Designing a nanobody against Cas2, swap by swap

The target is the CRISPR-associated endoribonuclease Cas2 from Spirosomataceae bacterium TFI 002: MLYLISYDIENDRLRTKVAKTLEKAQLQRIQYSVFLGEVSEKNLKDISIRIEKIRSEASDFNVICIPLHQPVIDTIFEIGDQPIDWAYFKGEKDFLII

The starting binder is a nanobody of 120 residues: QVQLQESGGGLVQAGGSLRLSCAASGSTDNIYLVDWDRQAPGKQRELVATIYRSGNTLYADSVKGRFTISRDNAKNTVYLQMNSLKPEDTAVYYCNAAEVDDDDDIHDYWGQGTQVTVSS

The two are predicted to dock like this:
Amino acid sequence: MLYLISYDIENDRLRTKVAKTLEKAQLQRIQYSVFLGEVSEKNLKDISIRIEKIRSEASDFNVICIPLHQPVIDTIFEIGDQPIDWAYFKGEKDFLII
Amino acid sequence: QVQLQESGGGLVQAGGSLRLSCAASGSTDNIYLVDWDRQAPGKQRELVATIYRSGNTLYADSVKGRFTISRDNAKNTVYLQMNSLKPEDTAVYYCNAAEVDDDDDIHDYWGQGTQVTVSS
Repeated sequence: MLYLISYDIENDRLRTKVAKTLEKAQLQRIQYSVFLGEVSEKNLKDISIRIEKIRSEASDFNVICIPLHQPVIDTIFEIGDQPIDWAYFKGEKDFLII
Repeated sequence: QVQLQESGGGLVQAGGSLRLSCAASGSTDNIYLVDWDRQAPGKQRELVATIYRSGNTLYADSVKGRFTISRDNAKNTVYLQMNSLKPEDTAVYYCNAAEVDDDDDIHDYWGQGTQVTVSS
């Protein structure tokens, strides 16, 4: 399942740990605090409990995980000069645009 | 180590209620979530409900509005309240606890399962 994972974390050290957790899980950073990638049900749970441990009792620490089904992907509205490479994330090619 | 013991299963008529218990013993300080899973005869095991250490909960679509997962930290026990039971809920129900240890490795602990049978 393709997931978009977004976070808003005030503490720099904790934010870095969350970002590294998502990178190790093979998600690609598409914005400062937004990651996108294919995640199995098991890997999503593993990511979730690692993030729960990183947060512990910290305040100003929020994470959302959004499953992206194909009908949702087809309706995503983008503005800007860094568009998402949907061909890569849908598995239609195996490289990202530089 | 963590040991899990399910209880509260049994035979109930459709529309009835049951409450399952998953009692944890041992070193529970590093448990970050508890799941209830179920497996019906000839089917794959499926997730029913999750409770995180934070108190966040997730439910399978098939049980939303009917089942409630909850926790009593004083008893180290997680509950599954099952209301408006249907014959399709007939399964062996398992609890699973996920630990993240000091080396950030993930370990799963499973209970033995408890049978729930819903008669029409």

The site is a helical stretch of the target running from K42 to S56. It is mostly charged, with basic K42, K45, R50, K53 and R55 and acidic D46 and E52 around the small S48 and the hydrophobic I49. Both chains are numbered sequentially, with no antibody numbering scheme. All structures and effects here come from computer prediction, and none is confirmed by experiment.

The first variant is Y32H/L33I, in the binder's CDR1 loop. Predicted verdict: a loss against the starting design. Histidine offers a smaller, more polar ring than tyrosine, and isoleucine moves leucine's branch closer to the backbone. Neither design can be placed reliably on the target, so contacts cannot explain the loss.

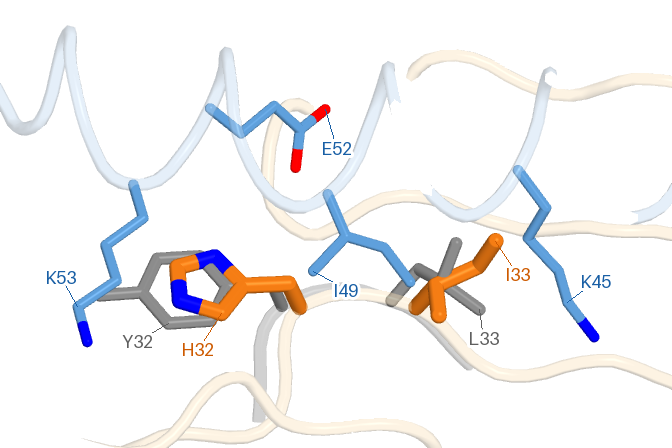
Y32H/L33I with target K45, I49, E52 and K53, showing old side chains in gray, new ones in orange and target residues in blue. Dashes in these pictures mark polar contacts in a single prediction; a bond that most other predictions lack is treated as absent in the text.

The outcome of V100I/H107T, in CDR3, is a predicted loss of binding. One swap enlarges a hydrophobic side chain, and the other trades a ring for a short side chain with a hydroxyl. The binding geometry is still uncertain, which leaves the cause open.

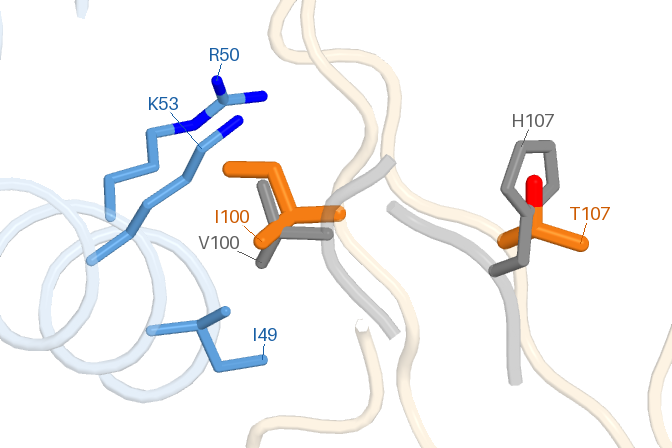
V100I/H107T with target I49, R50 and K53.

Y52D/D104E is predicted to render the binder less potent. CDR2 exchanges an aromatic ring for a negative charge, while an acid in CDR3 grows longer. Extra acid might seem suited to a basic site, but no dependable interface emerges.

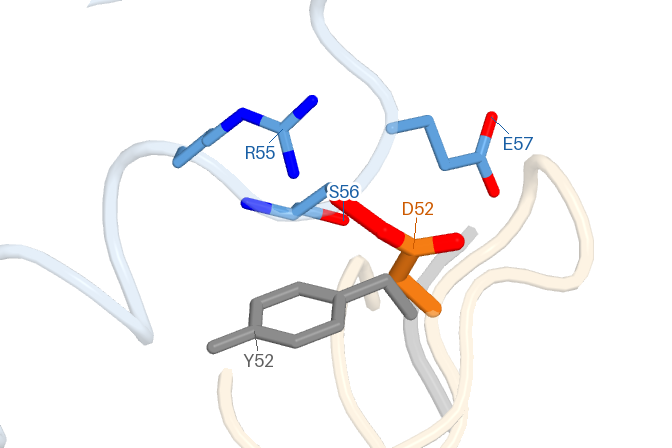
Y52D with target R55, S56 and E57, the old binder superimposed on the new pose.

The L33H/V100E variant is expected to bind less avidly than the starting design, which remains the best design so far. Hydrophobic side chains in CDR1 and CDR3 become polar, again with no trustworthy contacts to interpret.

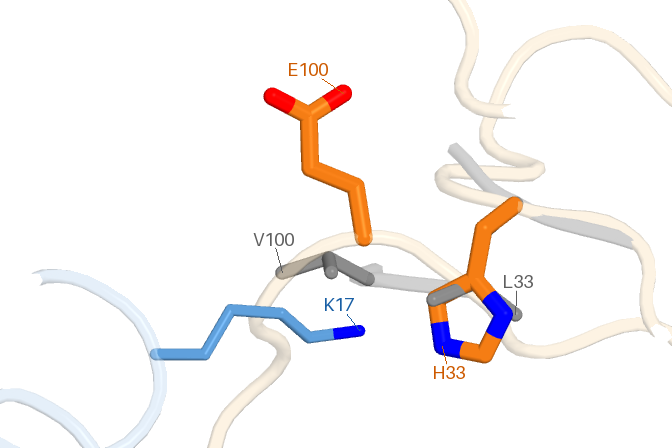
L33H/V100E with target K17, the old binder superimposed on the new pose.

Next comes L33R/N56S. Predicted verdict: a gain. The binder now takes a defined position, with its R33 lying against target K45 and I49, while its S56 in CDR2 makes no consistent contact. Arginine's long hydrocarbon stem can cover a hydrophobic residue while its tip stays exposed, which may offset the nearby positive charge of target K45. The swaps cannot be credited separately, and both are carried forward.

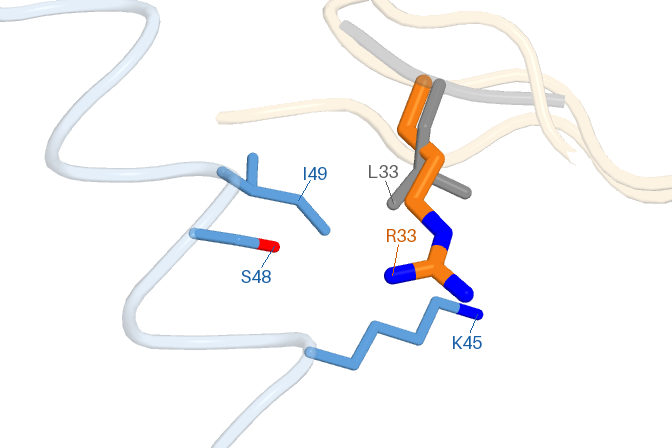
L33R with target K45, S48 and I49.

The outcome of L58N, in CDR2, is a gain in predicted binding. Neither the leucine nor the asparagine steadily touches the target. Elsewhere, however, binder R53 gains packing and a backbone hydrogen bond with target E52, and binder I106 settles against target I49. The benefit therefore seems indirect, perhaps a change in how the loops sit. L58N joins the best design so far.

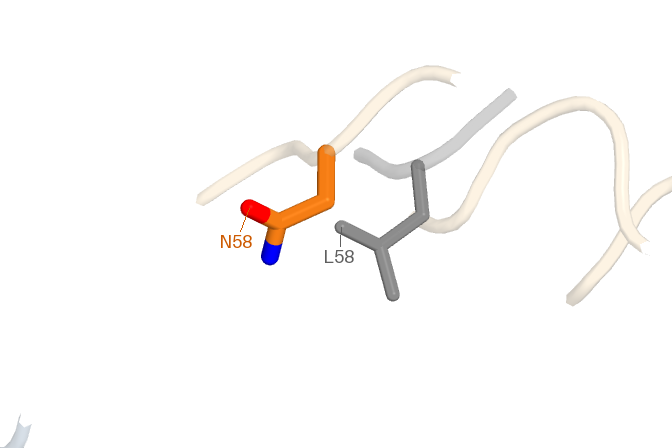
L58N, with no target residue near enough to be drawn.

R33K/S54I renders the binder far less potent in the prediction. Before the swaps, binder R33 rests on target K45 and I49 and hydrogen bonds to S48, while binder S54 hydrogen bonds to target E52 and R55. Afterward the binder has no reliable placement. Lysine keeps the charge but lacks arginine's broad hydrogen-bonding tip, and isoleucine has no hydroxyl, so either could be responsible.

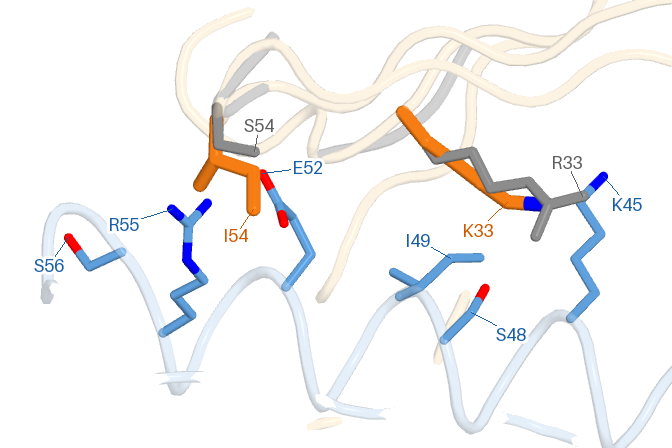
R33K/S54I superimposed on the earlier pose, with target K45, S48, I49, E52, R55 and S56.

The I106V variant is expected to bind less avidly than the best design so far. Binder I106, in CDR3, lies against target D46, I49 and R50. Valine, one carbon smaller, still meets D46 and I49 but no longer reaches R50. Since this swap comes alone, it suggests that isoleucine's extra reach matters.

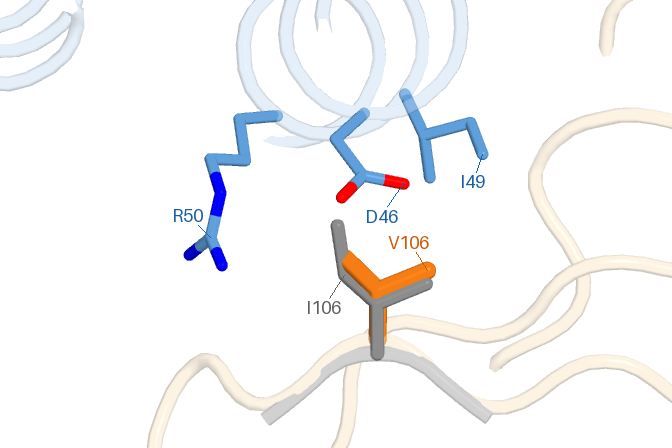
I106V with target D46, I49 and R50.

Now consider Y32L/I106L. Predicted verdict: a large loss. Binder Y32 normally leans on target E52 and K53, and binder I106 on target D46, I49 and R50, but the variant's position is too uncertain to assign contacts. Both replacements are hydrophobic, so shape may be what is missing, whether the flat ring, isoleucine's branching or both.

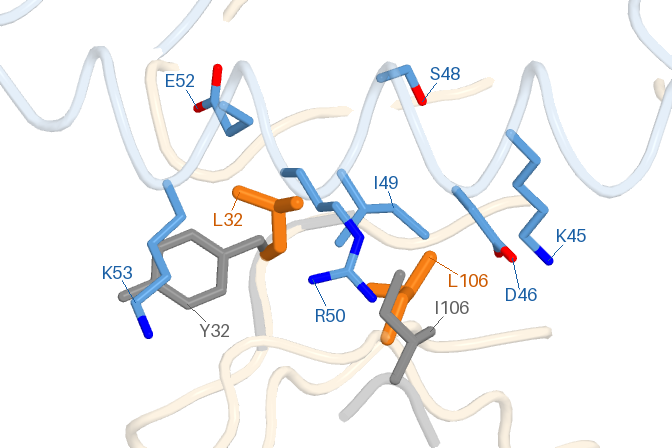
Y32L/I106L superimposed on the earlier pose, with target residues including D46, I49, R50, E52 and K53.

The outcome of Y32D/A98H is a loss of modelled binding. Binder D32 forms a salt bridge with target K53 but gives up the ring's contact with E52. In CDR3, H98 touches target K45 as well as the I49 that alanine already meets. Binder S56 gains a hydrogen bond to target R55, yet binder Y52 and R53 lose theirs to target S48 and E52, and binder R33 sits close to the like charge of target K45. A new salt bridge apparently need not repay disturbances elsewhere.

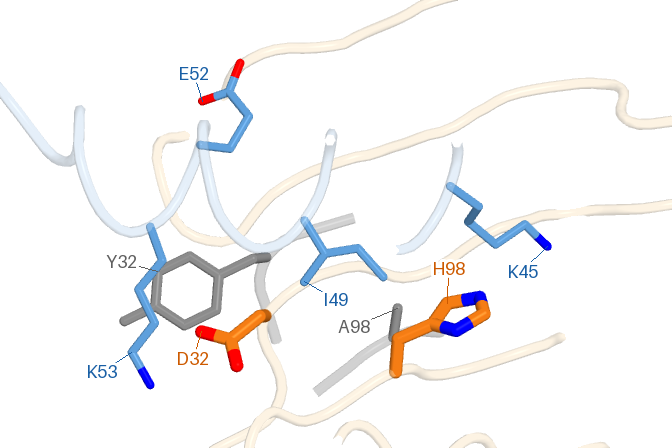
Y32D/A98H with target K45, I49, E52 and K53.

R33I is predicted to render the binder far less potent. Arginine's packing against target K45 and I49 and its hydrogen bond to S48 give way to an ill-defined complex. This swap isolates binder position 33, and implies that a short, branched hydrophobe cannot replace a long side chain with a polar tip.

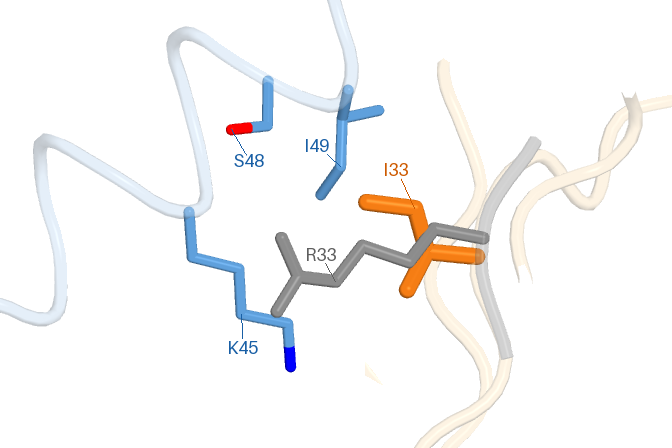
R33I with target K45, S48 and I49.

The Y32V/S54Q variant is expected to bind far less avidly than the best design so far. Binder Q54 keeps the backbone hydrogen bond to target E52, spreads over E52, R55, S56 and E57, and bonds to the backbone of target S56, although serine's other hydrogen bonds disappear. Binder V32 touches target I49 and E52 but leaves K53, which also loses its salt bridge with binder D104. A weaker hold on target K53 is a plausible cause, though either swap may contribute.

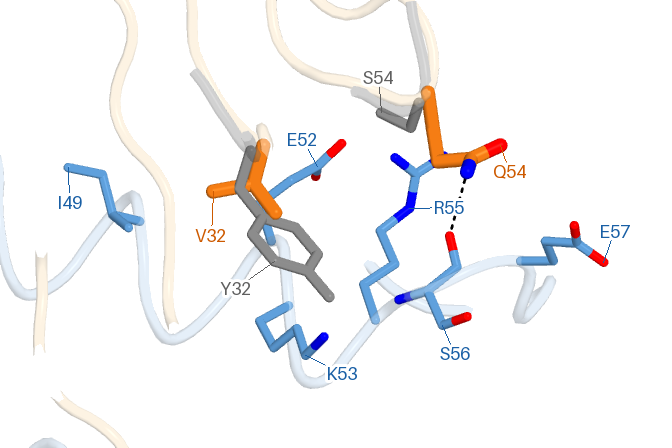
Y32V/S54Q with target I49, E52, K53, R55, S56 and E57.

The next pair is R33Y/Y52T. Predicted verdict: a large loss. Binder R33 and Y52 both hydrogen bond to target S48, and the tyrosine also rests against target S48 and E52. The replacements carry hydroxyls but present them at different distances from the backbone. With no credible placement for the variant, the contacts cannot say which change matters more.

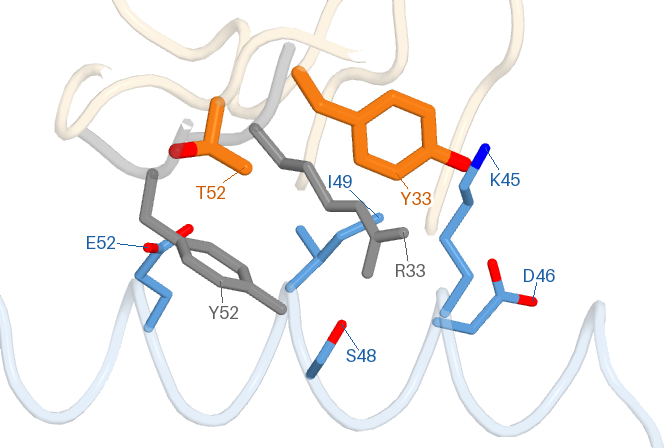
R33Y/Y52T with target K45, D46, S48, I49 and E52.

The outcome of S54N/I106K is a large loss of predicted binding. Binder S54's hydrogen bonds to target E52 and R55 and binder I106's packing give way to an uncertain interface. Lysine could in principle pair with target D46, but it would also bring a positive charge beside I49 and R50. That mismatch may hurt, though asparagine's share is unknown.

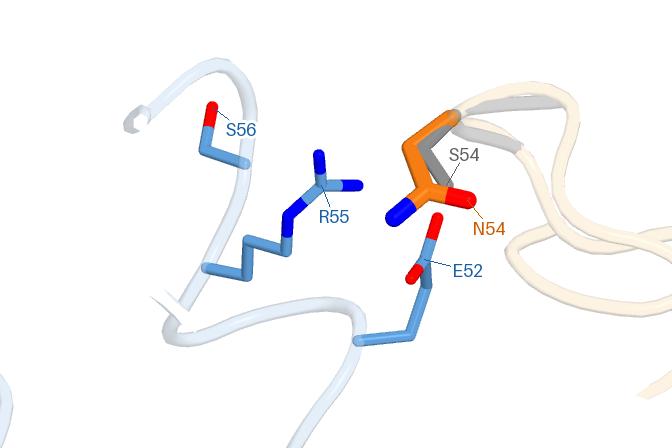
S54N superimposed on the earlier pose, with target E52, R55 and S56.

Y52L/D108E is predicted to render the binder more potent. Binder L52 stays against target E52 while giving up tyrosine's contacts with S48, so those appear dispensable here. In CDR3, D108 forms a salt bridge with target K45, and the longer E108 reaches both K42 and K45, despite approaching the acidic target D46. That reach may help, but neither swap is tested alone. Both enter the best design so far.

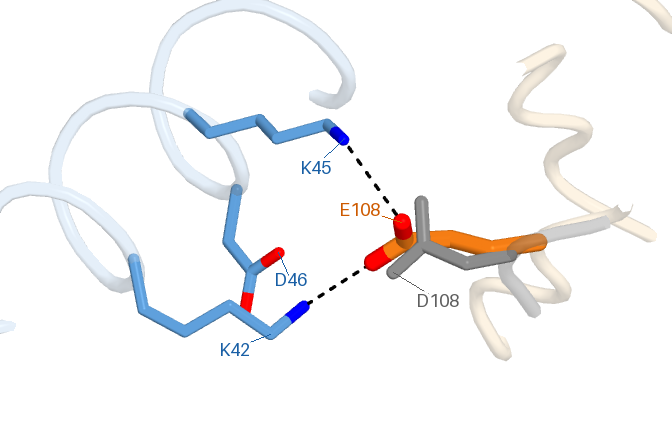
D108E with target K42, K45 and D46.

The R53K/S54L variant is expected to bind more avidly than the best design so far. Both CDR2 positions keep their backbone hydrogen bonds to target E52. Binder K53 loses arginine's packing there, while binder L54 trades serine's side-chain hydrogen bond for packing across target E52, R55 and S56. Binder S56 gains a hydrogen bond to target R55, and binder D101 loses a backbone one to target K53. Leucine may suit this polar patch because even charged side chains have nonpolar stems. Both swaps are kept.

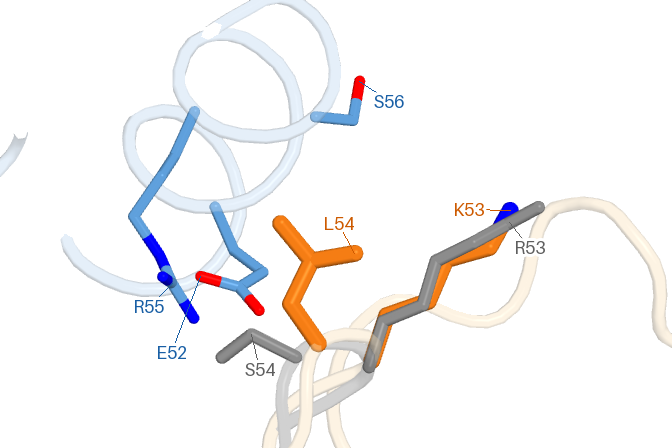
R53K/S54L with target E52, R55 and S56.

Now take R33W/E108Y. Predicted verdict: a large loss. Binder W33 covers target K45, S48 and I49 but lacks arginine's hydrogen bond to S48. Binder Y108 lies against target K45 and I49 and hydrogen bonds to D46, at the cost of the salt bridge to K45. Together, the rings seem a poor exchange for the interactions of the charged side chains.

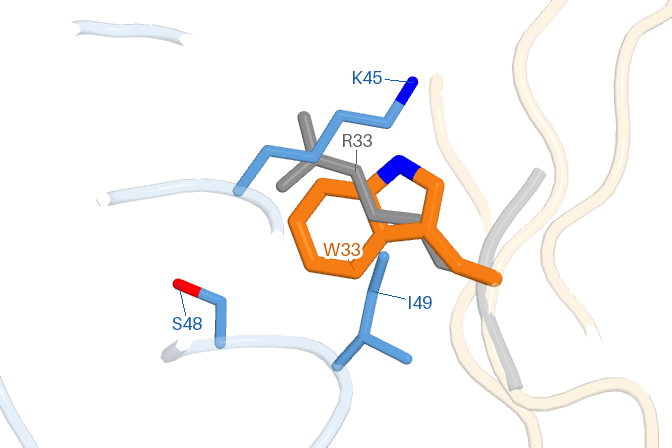
R33W with target K45, S48 and I49.

The outcome of V100I/H107T, tried again on the best design so far, is a large loss of predicted binding. Binder V100 rests against target K53, binder H107 has no consistent partner, and the variant cannot be placed with confidence. Crowding at position 100 or a change in the shape of CDR3 is possible, but the contacts do not settle it.

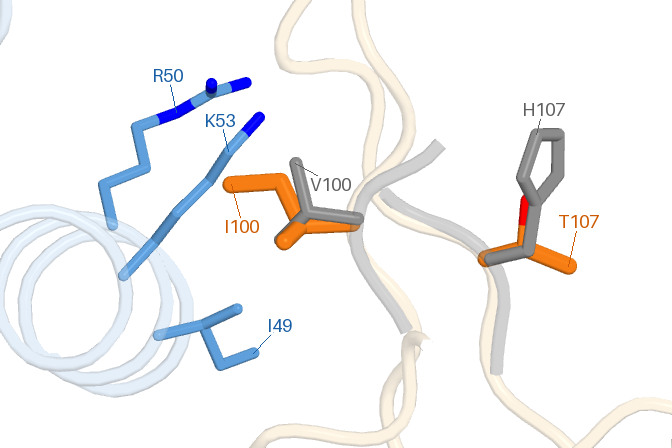
V100I/H107T superimposed on the earlier pose, with target I49, R50 and K53.

The best design overall carries L33R/Y52L/R53K/S54L/N56S/L58N/D108E. It has a confidently modelled interface and is predicted to bind far better than the start. Its sequence is: QVQLQESGGGLVQAGGSLRLSCAASGSTDNIYRVDWDRQAPGKQRELVATILKLGSTNYADSVKGRFTISRDNAKNTVYLQMNSLKPEDTAVYYCNAAEVDDDDDIHEYWGQGTQVTVSS

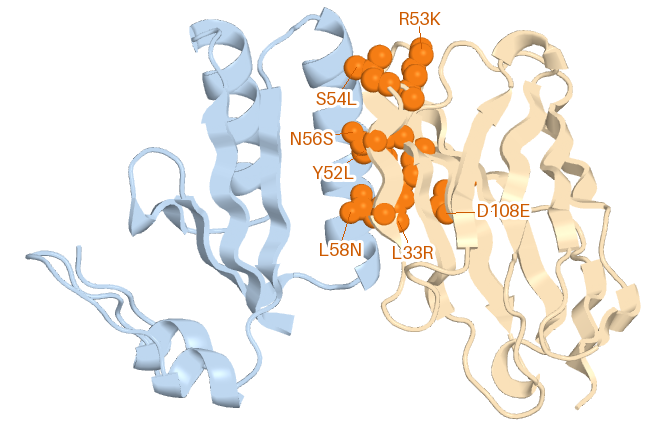
The whole final complex, with the target in pale blue, the binder in pale orange and side chains that differ from the start as orange spheres.

For this target, the predictions favor a binder that covers target I49 and pairs with the lysines on either side. Binder R33, A98 and I106 supply the cover. Position 33 does best with arginine, which also hydrogen bonds to target S48, and position 106 with isoleucine, which reaches target R50. Target K45 takes salt bridges from the acidic binder D35 and E108 and a hydrogen bond from binder N96, although D35 and N96 are never varied. Target K53 pairs with binder D104 and lies against binder V100 and the ring of Y32.

Around target E52 and R55, the predictions favor backbone hydrogen bonds from binder positions 53 and 54, leucines at 52 and 54, and a small hydrogen-bonding serine at 56, each side chain having arrived with a partner swap. Binder N58 is preferred to leucine even without a steady contact. The predictions disfavor isoleucine at binder position 33 and valine at 106 on their own. Less conclusively, because the evidence comes from pairs, they also argue against other replacements at those positions, removing the ring at 32, changing V100 or giving up the acid at 108.